# Variants of a minibinder against a Stenotrophomonas GNAT family protein

The target is a GNAT family protein from Stenotrophomonas indicatrix.

Target sequence: MASHSAPSLPPAFQAHLRELVLPDAVAWSNYLSLPGVIEHTSWGDVSAEALQRQIVDHARNTRCRRWAILDSDGQLLGTVGLNDIDIEHHRAELAYDLSPAHQGRGLAIGAARAVIAWAHTALGCVRVQATVLDSNL

Starting binder: MRRRRSSRSRVEEFRLGDFNVKAVEERDEDTEANSLFVLSERILPDGRRQFLLFYDRLDSDADLDDLDDEIKEVIEEVKEKIREKAR

The two are predicted to dock like this:
Amino acid sequence: MASHSAPSLPPAFQAHLRELVLPDAVAWSNYLSLPGVIEHTSWGDVSAEALQRQIVDHARNTRCRRWAILDSDGQLLGTVGLNDIDIEHHRAELAYDLSPAHQGRGLAIGAARAVIAWAHTALGCVRVQATVLDSNL
Amino acid sequence: MRRRRSSRSRVEEFRLGDFNVKAVEERDEDTEANSLFVLSERILPDGRRQFLLFYDRLDSDADLDDLDDEIKEVIEEVKEKIREKAR
């Protein structure tokens, strides 16, 4: 059941999702380290090395899954995924982060809808919730 | 080439405290899925936006028009969660 294709975004977003991979950690760290981005969030160490460890841990952890959001040139726009996956109760929590340059495009909601659809097909999830705090800096 | 079947949706918008709330009730004819998305947003004093998103898959065996009581129950449940976050 874990072998489903990545969630699919509508073409109008000019972006796609794929599994998060170790080389992504550098670009991910770069935008998370920008001033104000992780302020008042639960993010801790956002060095590339720490994020590489999170990518490895996510690949081993059946209670979470995370995808990179990329533009057509392969630039990392953000990440989106599921936390606290509860197969028994058919629920999950959704989380995302976006590079500040790409906030306000409706991309977060589009990515969330794509991941929710994936969670139903791949995991049988019928209830998903998220609390997200966007930076306006 | 066009993919023919359109989804059917109903939208309710309201305020709850300082949240702007949009409840979107959808039926996808291809998958026969009924769903409820509740999207809510407020601007915090520091200028940042807070989004709360709730998704429930509804009874697929029913027509969307026949789900009004279930939808009302889920929306009231979600409203309480929104109120808790506002505190």

All structures here are predicted, and every change in binding is a computational judgment of those structures, not a measurement.

## The pairing strand and its neighbors

The variant F37Y/F54L/E77S/K81R ranks far worse than the starting design, the initial incumbent. In the incumbent, binder F37 rests against target R113, and F54, on the binder's fourth strand, lies against target Q129. On the binder's helix, E77 forms a salt bridge with target R127, while K81 sits near that same positive charge. The variant cannot be placed reliably on the target, so no single replacement can be blamed.

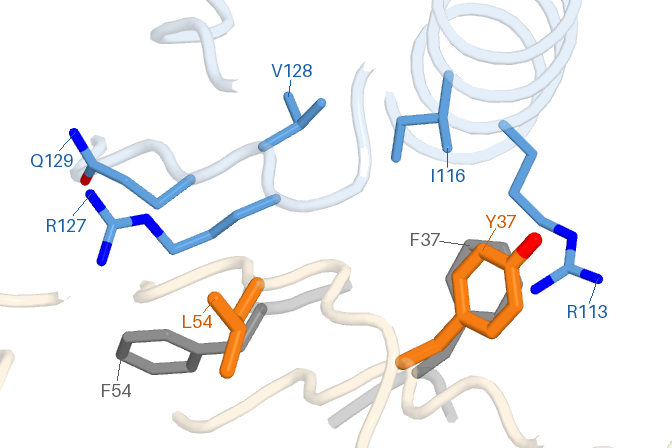
F37Y and F54L near target R113, Q129 and R127, with old side chains gray, new ones orange and target residues blue. Each close-up shows one of several predicted models, with close polar atoms joined by dashes; the text follows the consensus of the predictions, so the two can differ.

Y55W ranks about level with the incumbent. Binder Y55 pairs its backbone with target V128 and lays its ring against I116, V126 and V128. Tryptophan keeps all of this and also reaches target H120 and R127. The pocket seems to have room for a larger ring, but filling it brings no clear gain, and tyrosine stays.

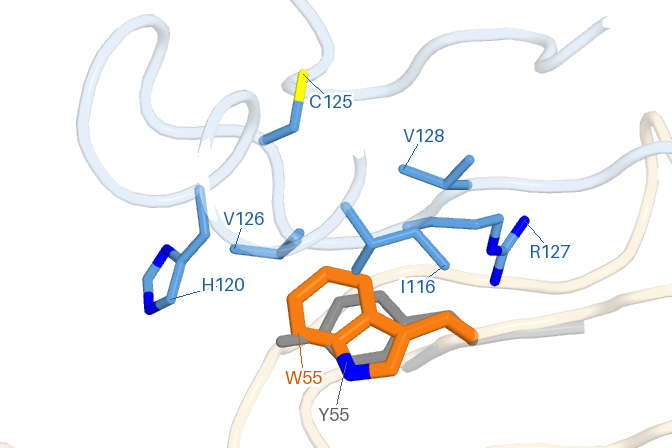
Y55W among target I116, H120, V126, R127 and V128.

With Q50E, the design ranks far worse. Binder Q50 only grazes target T131, V132 and L133. Glutamate sits more closely against T131 and L133, while binder R48 loses its contact with L133. A charge beside a leucine may be costly to shield from water, although the contacts alone hardly explain so large a drop.

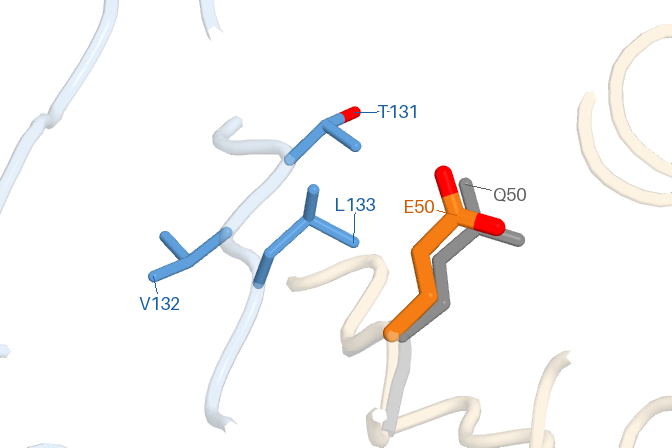
Q50E beside target T131, V132 and L133.

E26P/R48F/L53F/R57E also ranks far worse, and its position on the target is uncertain. In the incumbent, binder E26 forms a salt bridge with target R113, and R48 hydrogen-bonds to the backbone of target E39. Binder L53 and R57 pair with the backbones of target A130 and V126, and R57 also hydrogen-bonds to H120. Proline in a strand, the loss of both arginines or a bulkier residue at 53 could each be disruptive.

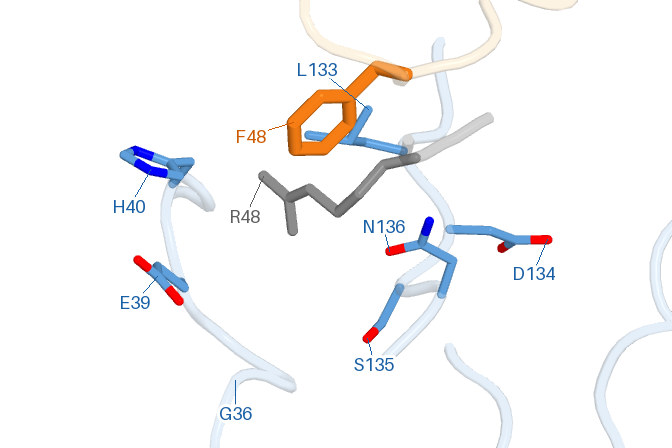
R48F near target E39, H40 and L133, with the variant laid onto the earlier design's pose.

E26Y/L44Y/R49K/F51W ranks worse. Binder Y26 cannot replace the salt bridge to target R113, and Y44 gives up a faint contact with target L133. K49 keeps its backbone pairing with target D134 but loses the salt bridge that arginine makes there. W51 stays paired with target V132 and extends to L137. The extra aromatic surface apparently fails to offset the lost charge pairs, though these effects are not separated.

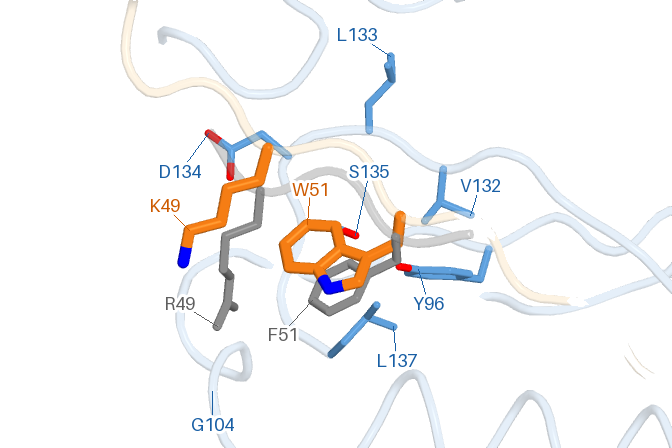
F51W and R49K near target V132, D134 and L137.

K81E alone ranks worse. Swapping the charge on the binder's helix might be expected to help, since K81 lies near the positive R127 of the target. Yet E81 finds no lasting partner on the target, and binder R48 slips away from target L133. The contacts offer no clear reason for the decline.

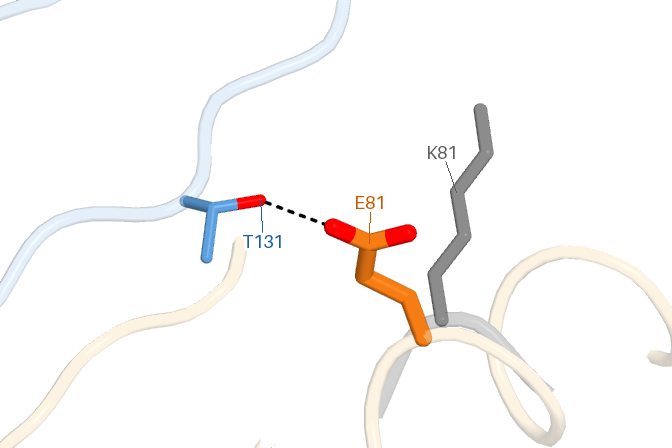
K81E and target T131, with the old binder laid onto the new pose.

The conservative replacement R48K ranks worse too. Binder R48 bonds to the backbone of target E39 and lies against H40, L133 and S135. Lysine instead bonds to the backbone of target G36 and loses that packing, while binder D46 picks up a hydrogen bond to target H40. Positive charge is probably not enough here, since arginine's broad, flat tip can cover surface that lysine's cannot.

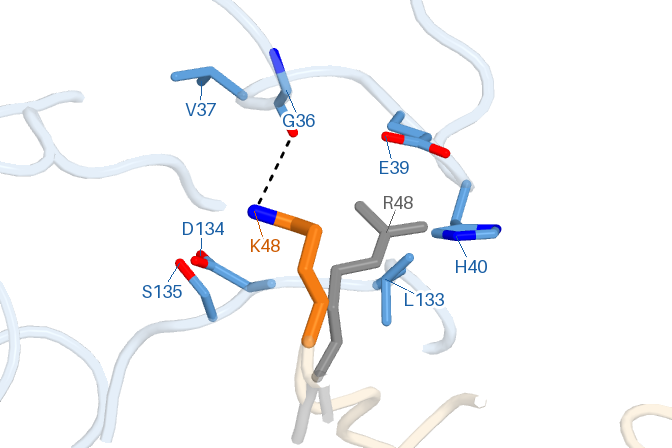
R48K near target G36, E39, H40 and L133.

F51R ranks better and becomes the incumbent. Binder F51 pairs with the backbone of target V132 and sets its ring against the acidic D134. Arginine keeps the pairing, hydrogen-bonds to target Y96 and lies along I109, while binder L53 settles against target A130. The site mixes polar and nonpolar groups, which likely suits a long hydrocarbon stem ending in a hydrogen-bond donor.

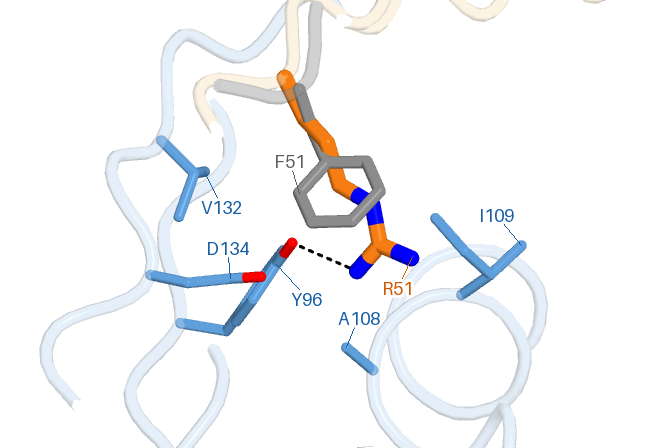
F51R among target Y96, I109, V132 and D134.

Against this new incumbent, F37M/R51F/D68E/K81E ranks far worse. Restoring phenylalanine at binder position 51 removes the contacts with target Y96 and I109. M37 still touches target R113 but no longer I109, and E81 loses the hydrogen bond that K81 now makes to target Q129. Position 68 has no stable target contact either way. Binder L39 also leaves I109, and E26 loses its salt bridge to R113, so the grip on the target's helix appears broadly loosened.

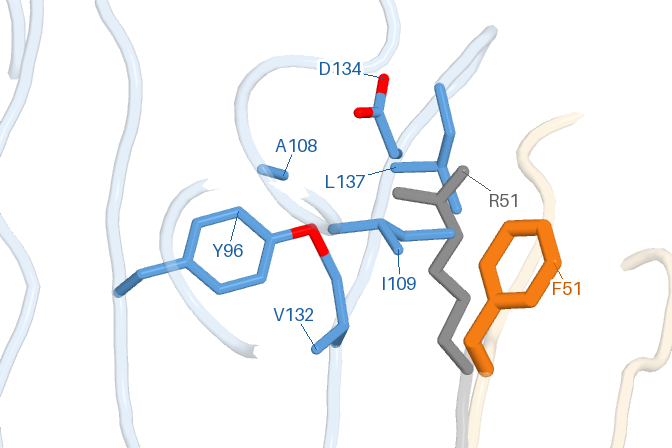
R51F near target Y96, I109, V132 and L137.

E26D/D56N/R57P/E77V ranks far worse as well. Binder D26 preserves the salt bridge to target R113, but N56 and V77 each give one up with target R127. Proline has no backbone NH to donate, and P57 loses both the pairing with target V126 and the hydrogen bond to H120. A new salt bridge from binder D66 to R127 does not rescue the variant, plausibly because the end of the paired strand has come undone.

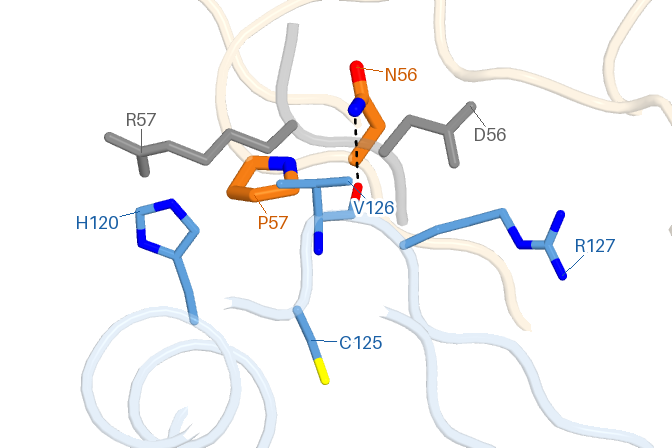
R57P and D56N beside target H120, V126 and R127.

## The rim and the pocket at target H120

K85A leaves the ranking essentially unchanged. K85, near the end of the binder's helix, leans on target T131, and alanine no longer reaches it. This peripheral contact seems dispensable, and the incumbent stands.

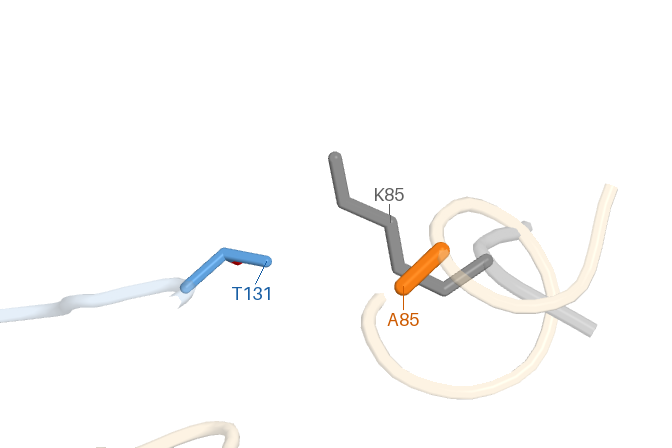
K85A next to target T131.

E13R/Q50M/L53I/Y55W ranks better, and all these replacements carry forward in the new incumbent. Binder R13 has no persistent target contact. M50 puts an uncharged, nonpolar side chain against target L133, where glutamate fared badly. I53 keeps the backbone pairing with target A130 but no longer packs against it, and W55 spreads across target I116, H120, V126 and R127.

The binder loop after the strand also engages: S60 meets target V126, A62 meets R127, and D66 forms a salt bridge with R127 as D56 loses its own. Because Y55W alone made no clear difference in the starting design, the gain may come from the other replacements or from the combination.

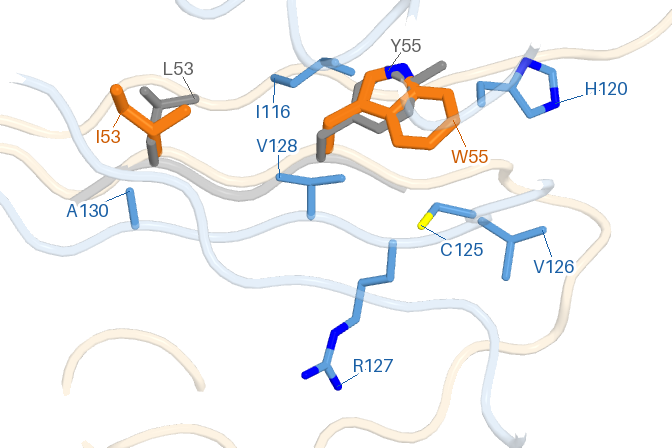
Y55W and L53I with target I116, H120, V126, R127 and A130.

T31I ranks about the same. This binder loop position makes no regular target contact as threonine, whereas isoleucine touches target H120. The added contact may be too exposed to matter, and it is not kept.

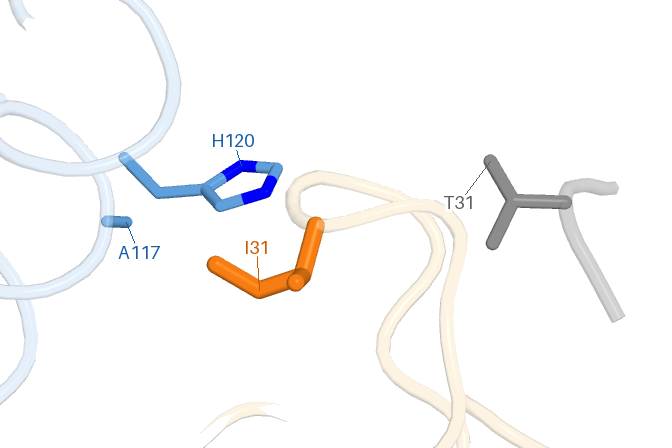
T31I near target A117 and H120, with the old binder laid onto the new pose.

The ranking is far worse for E26D/R51F/D56R/S60W. Binder D26 again holds the salt bridge to target R113, and W60 touches target V126 as serine does. F51 forfeits arginine's hydrogen bond to target Y96, its packing against I109 and the salt bridge it now makes with D134. R56 brings a positive charge against target R127, from which binder A62 withdraws. The earlier single replacement makes position 51 a likely contributor, and charge repulsion may add to the cost.

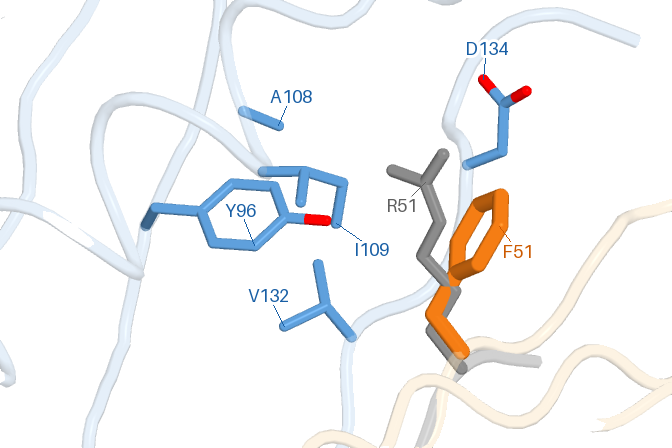
R51F beside target Y96, I109 and D134.

R57K neither gains nor loses appreciable ground, so arginine stays. Binder K57 loses the hydrogen bond and packing with target H120 but retains both backbone pairing and side-chain contact with V126. Set beside the proline variant, this suggests that holding the strand against V126 matters more than reaching H120.

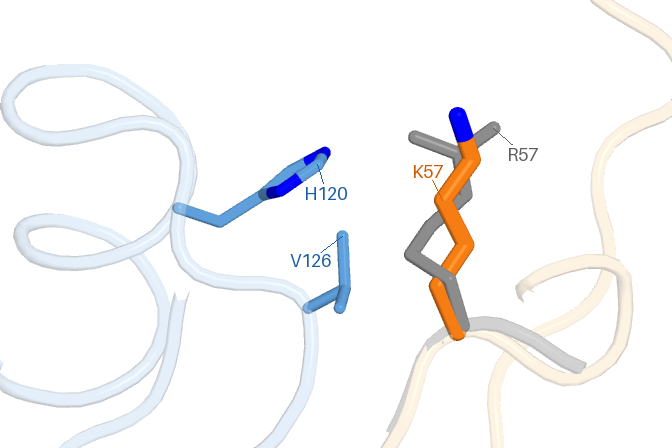
R57K with target H120 and V126.

## Around target R127 and farther out

I53L/D56E/D63H/L64I ranks worse. Binder L53 regains packing against target A130, and E56 forms a salt bridge with target R127. In the loop, H63 keeps a backbone hydrogen bond to R127, and I64 remains only marginally in touch with it. However, binder A62 and D66 both let go of R127, and L67 leaves target Q129. The local gains seem to come at the expense of the loop's fit.

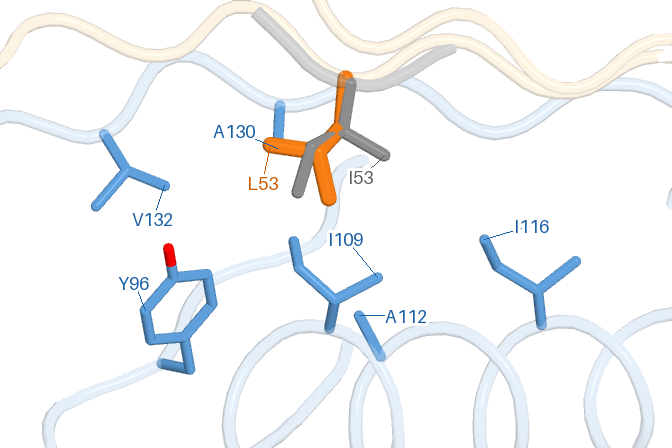
I53L among target I109, A112, I116 and A130.

L52M, too, ranks worse. Binder L52 sits against target T131, while methionine merely brushes A130 and T131. Farther along, binder D56, A62 and L67 all lose their packing against target R127. Branched leucine may seat the strand more firmly than flexible methionine does.

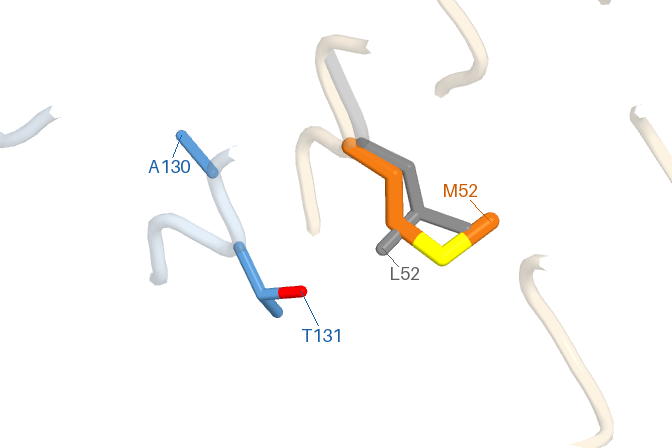
L52M beside target A130 and T131.

R87Q, at the binder's C-terminus, ranks worse. Neither side chain has a consistent target contact. Around target R127, binder D56 trades packing for a salt bridge, A62 trades packing for a backbone hydrogen bond, and D66 loses its salt bridge. The contacts do not show how the replacement would cause these shifts.

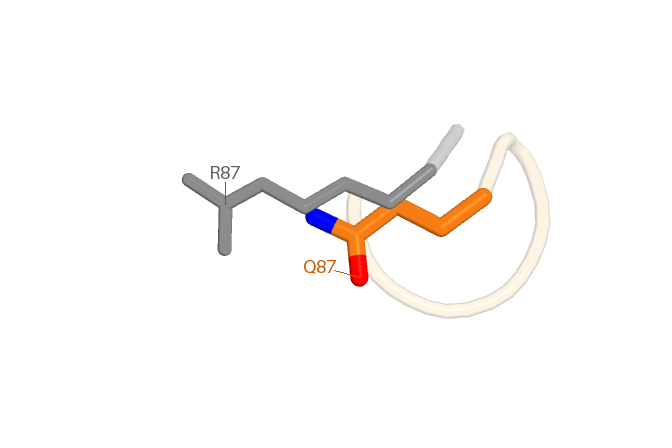
R87Q, with no target residue close enough to be drawn.

D65E ranks worse despite keeping the charge. This binder loop position has no steady partner on the target in either form. Again binder D56 switches to a salt bridge with target R127, while A62 and D66 lose their hold on it. The longer side chain may alter the loop's preferred shape, an indirect effect at most.

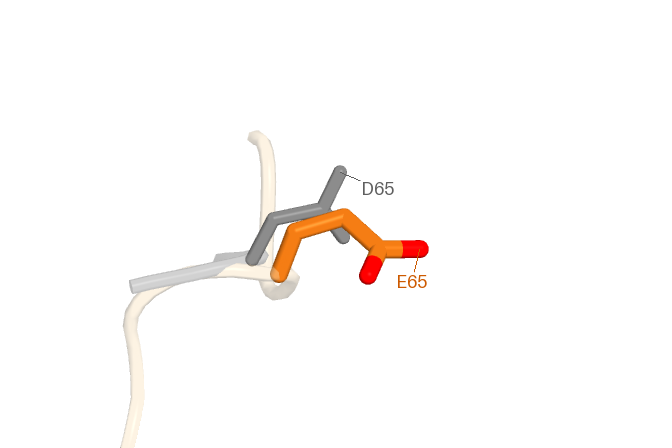
D65E, with no target residue near enough to appear.

## What the target asks of a binder

The best design carries E13R/Q50M/F51R/L53I/Y55W. It ranks far better than the starting design, and its interface is predicted with confidence.

Final binder: MRRRRSSRSRVERFRLGDFNVKAVEERDEDTEANSLFVLSERILPDGRRMRLIFWDRLDSDADLDDLDDEIKEVIEEVKEKIREKAR

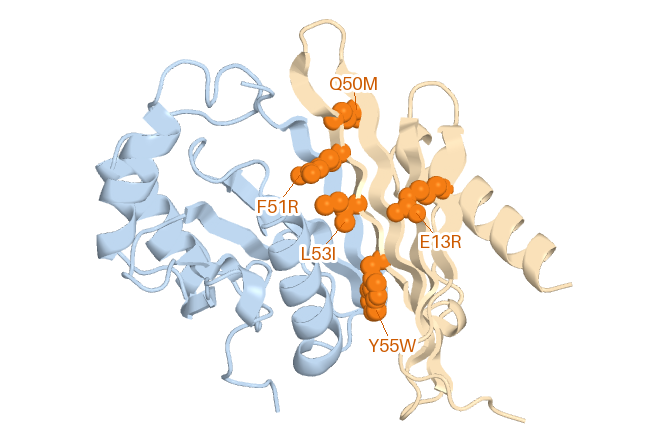
The whole final complex, with the target pale blue, the binder pale orange and the side chains that differ from the start as orange spheres.

The predictions favor a binder strand that extends the target's sheet, with binder positions 49, 51, 53, 55 and 57 pairing to target D134, V132, A130, V128 and V126. The best-supported side-chain gain is arginine at 51, which reaches target Y96, I109 and D134. Arginine is preferred over lysine at 48, near target H40, and leucine over methionine at 52, against T131. Position 55 accepts tyrosine or tryptophan beside target I116 and V126, and 57 accepts arginine or lysine. Methionine at 50 and isoleucine at 53 fit the best design, though neither is tested alone.

Beside the strand, the favored design sets nonpolar F37 and L39 against target I109, and pairs E26 with target R113 and R49 with target D134. Its loop closes around target R127 through A62, D63, D66 and L67, and variants that lose the A62 packing rank worse, even when position 56 gains a salt bridge.

The predictions argue against glutamate at binder positions 50 and 81, a return to phenylalanine at 51, and even mild changes at 65 and 87. Proline in the pairing strand and a positive charge at 56 also look risky, although each appears only alongside other replacements.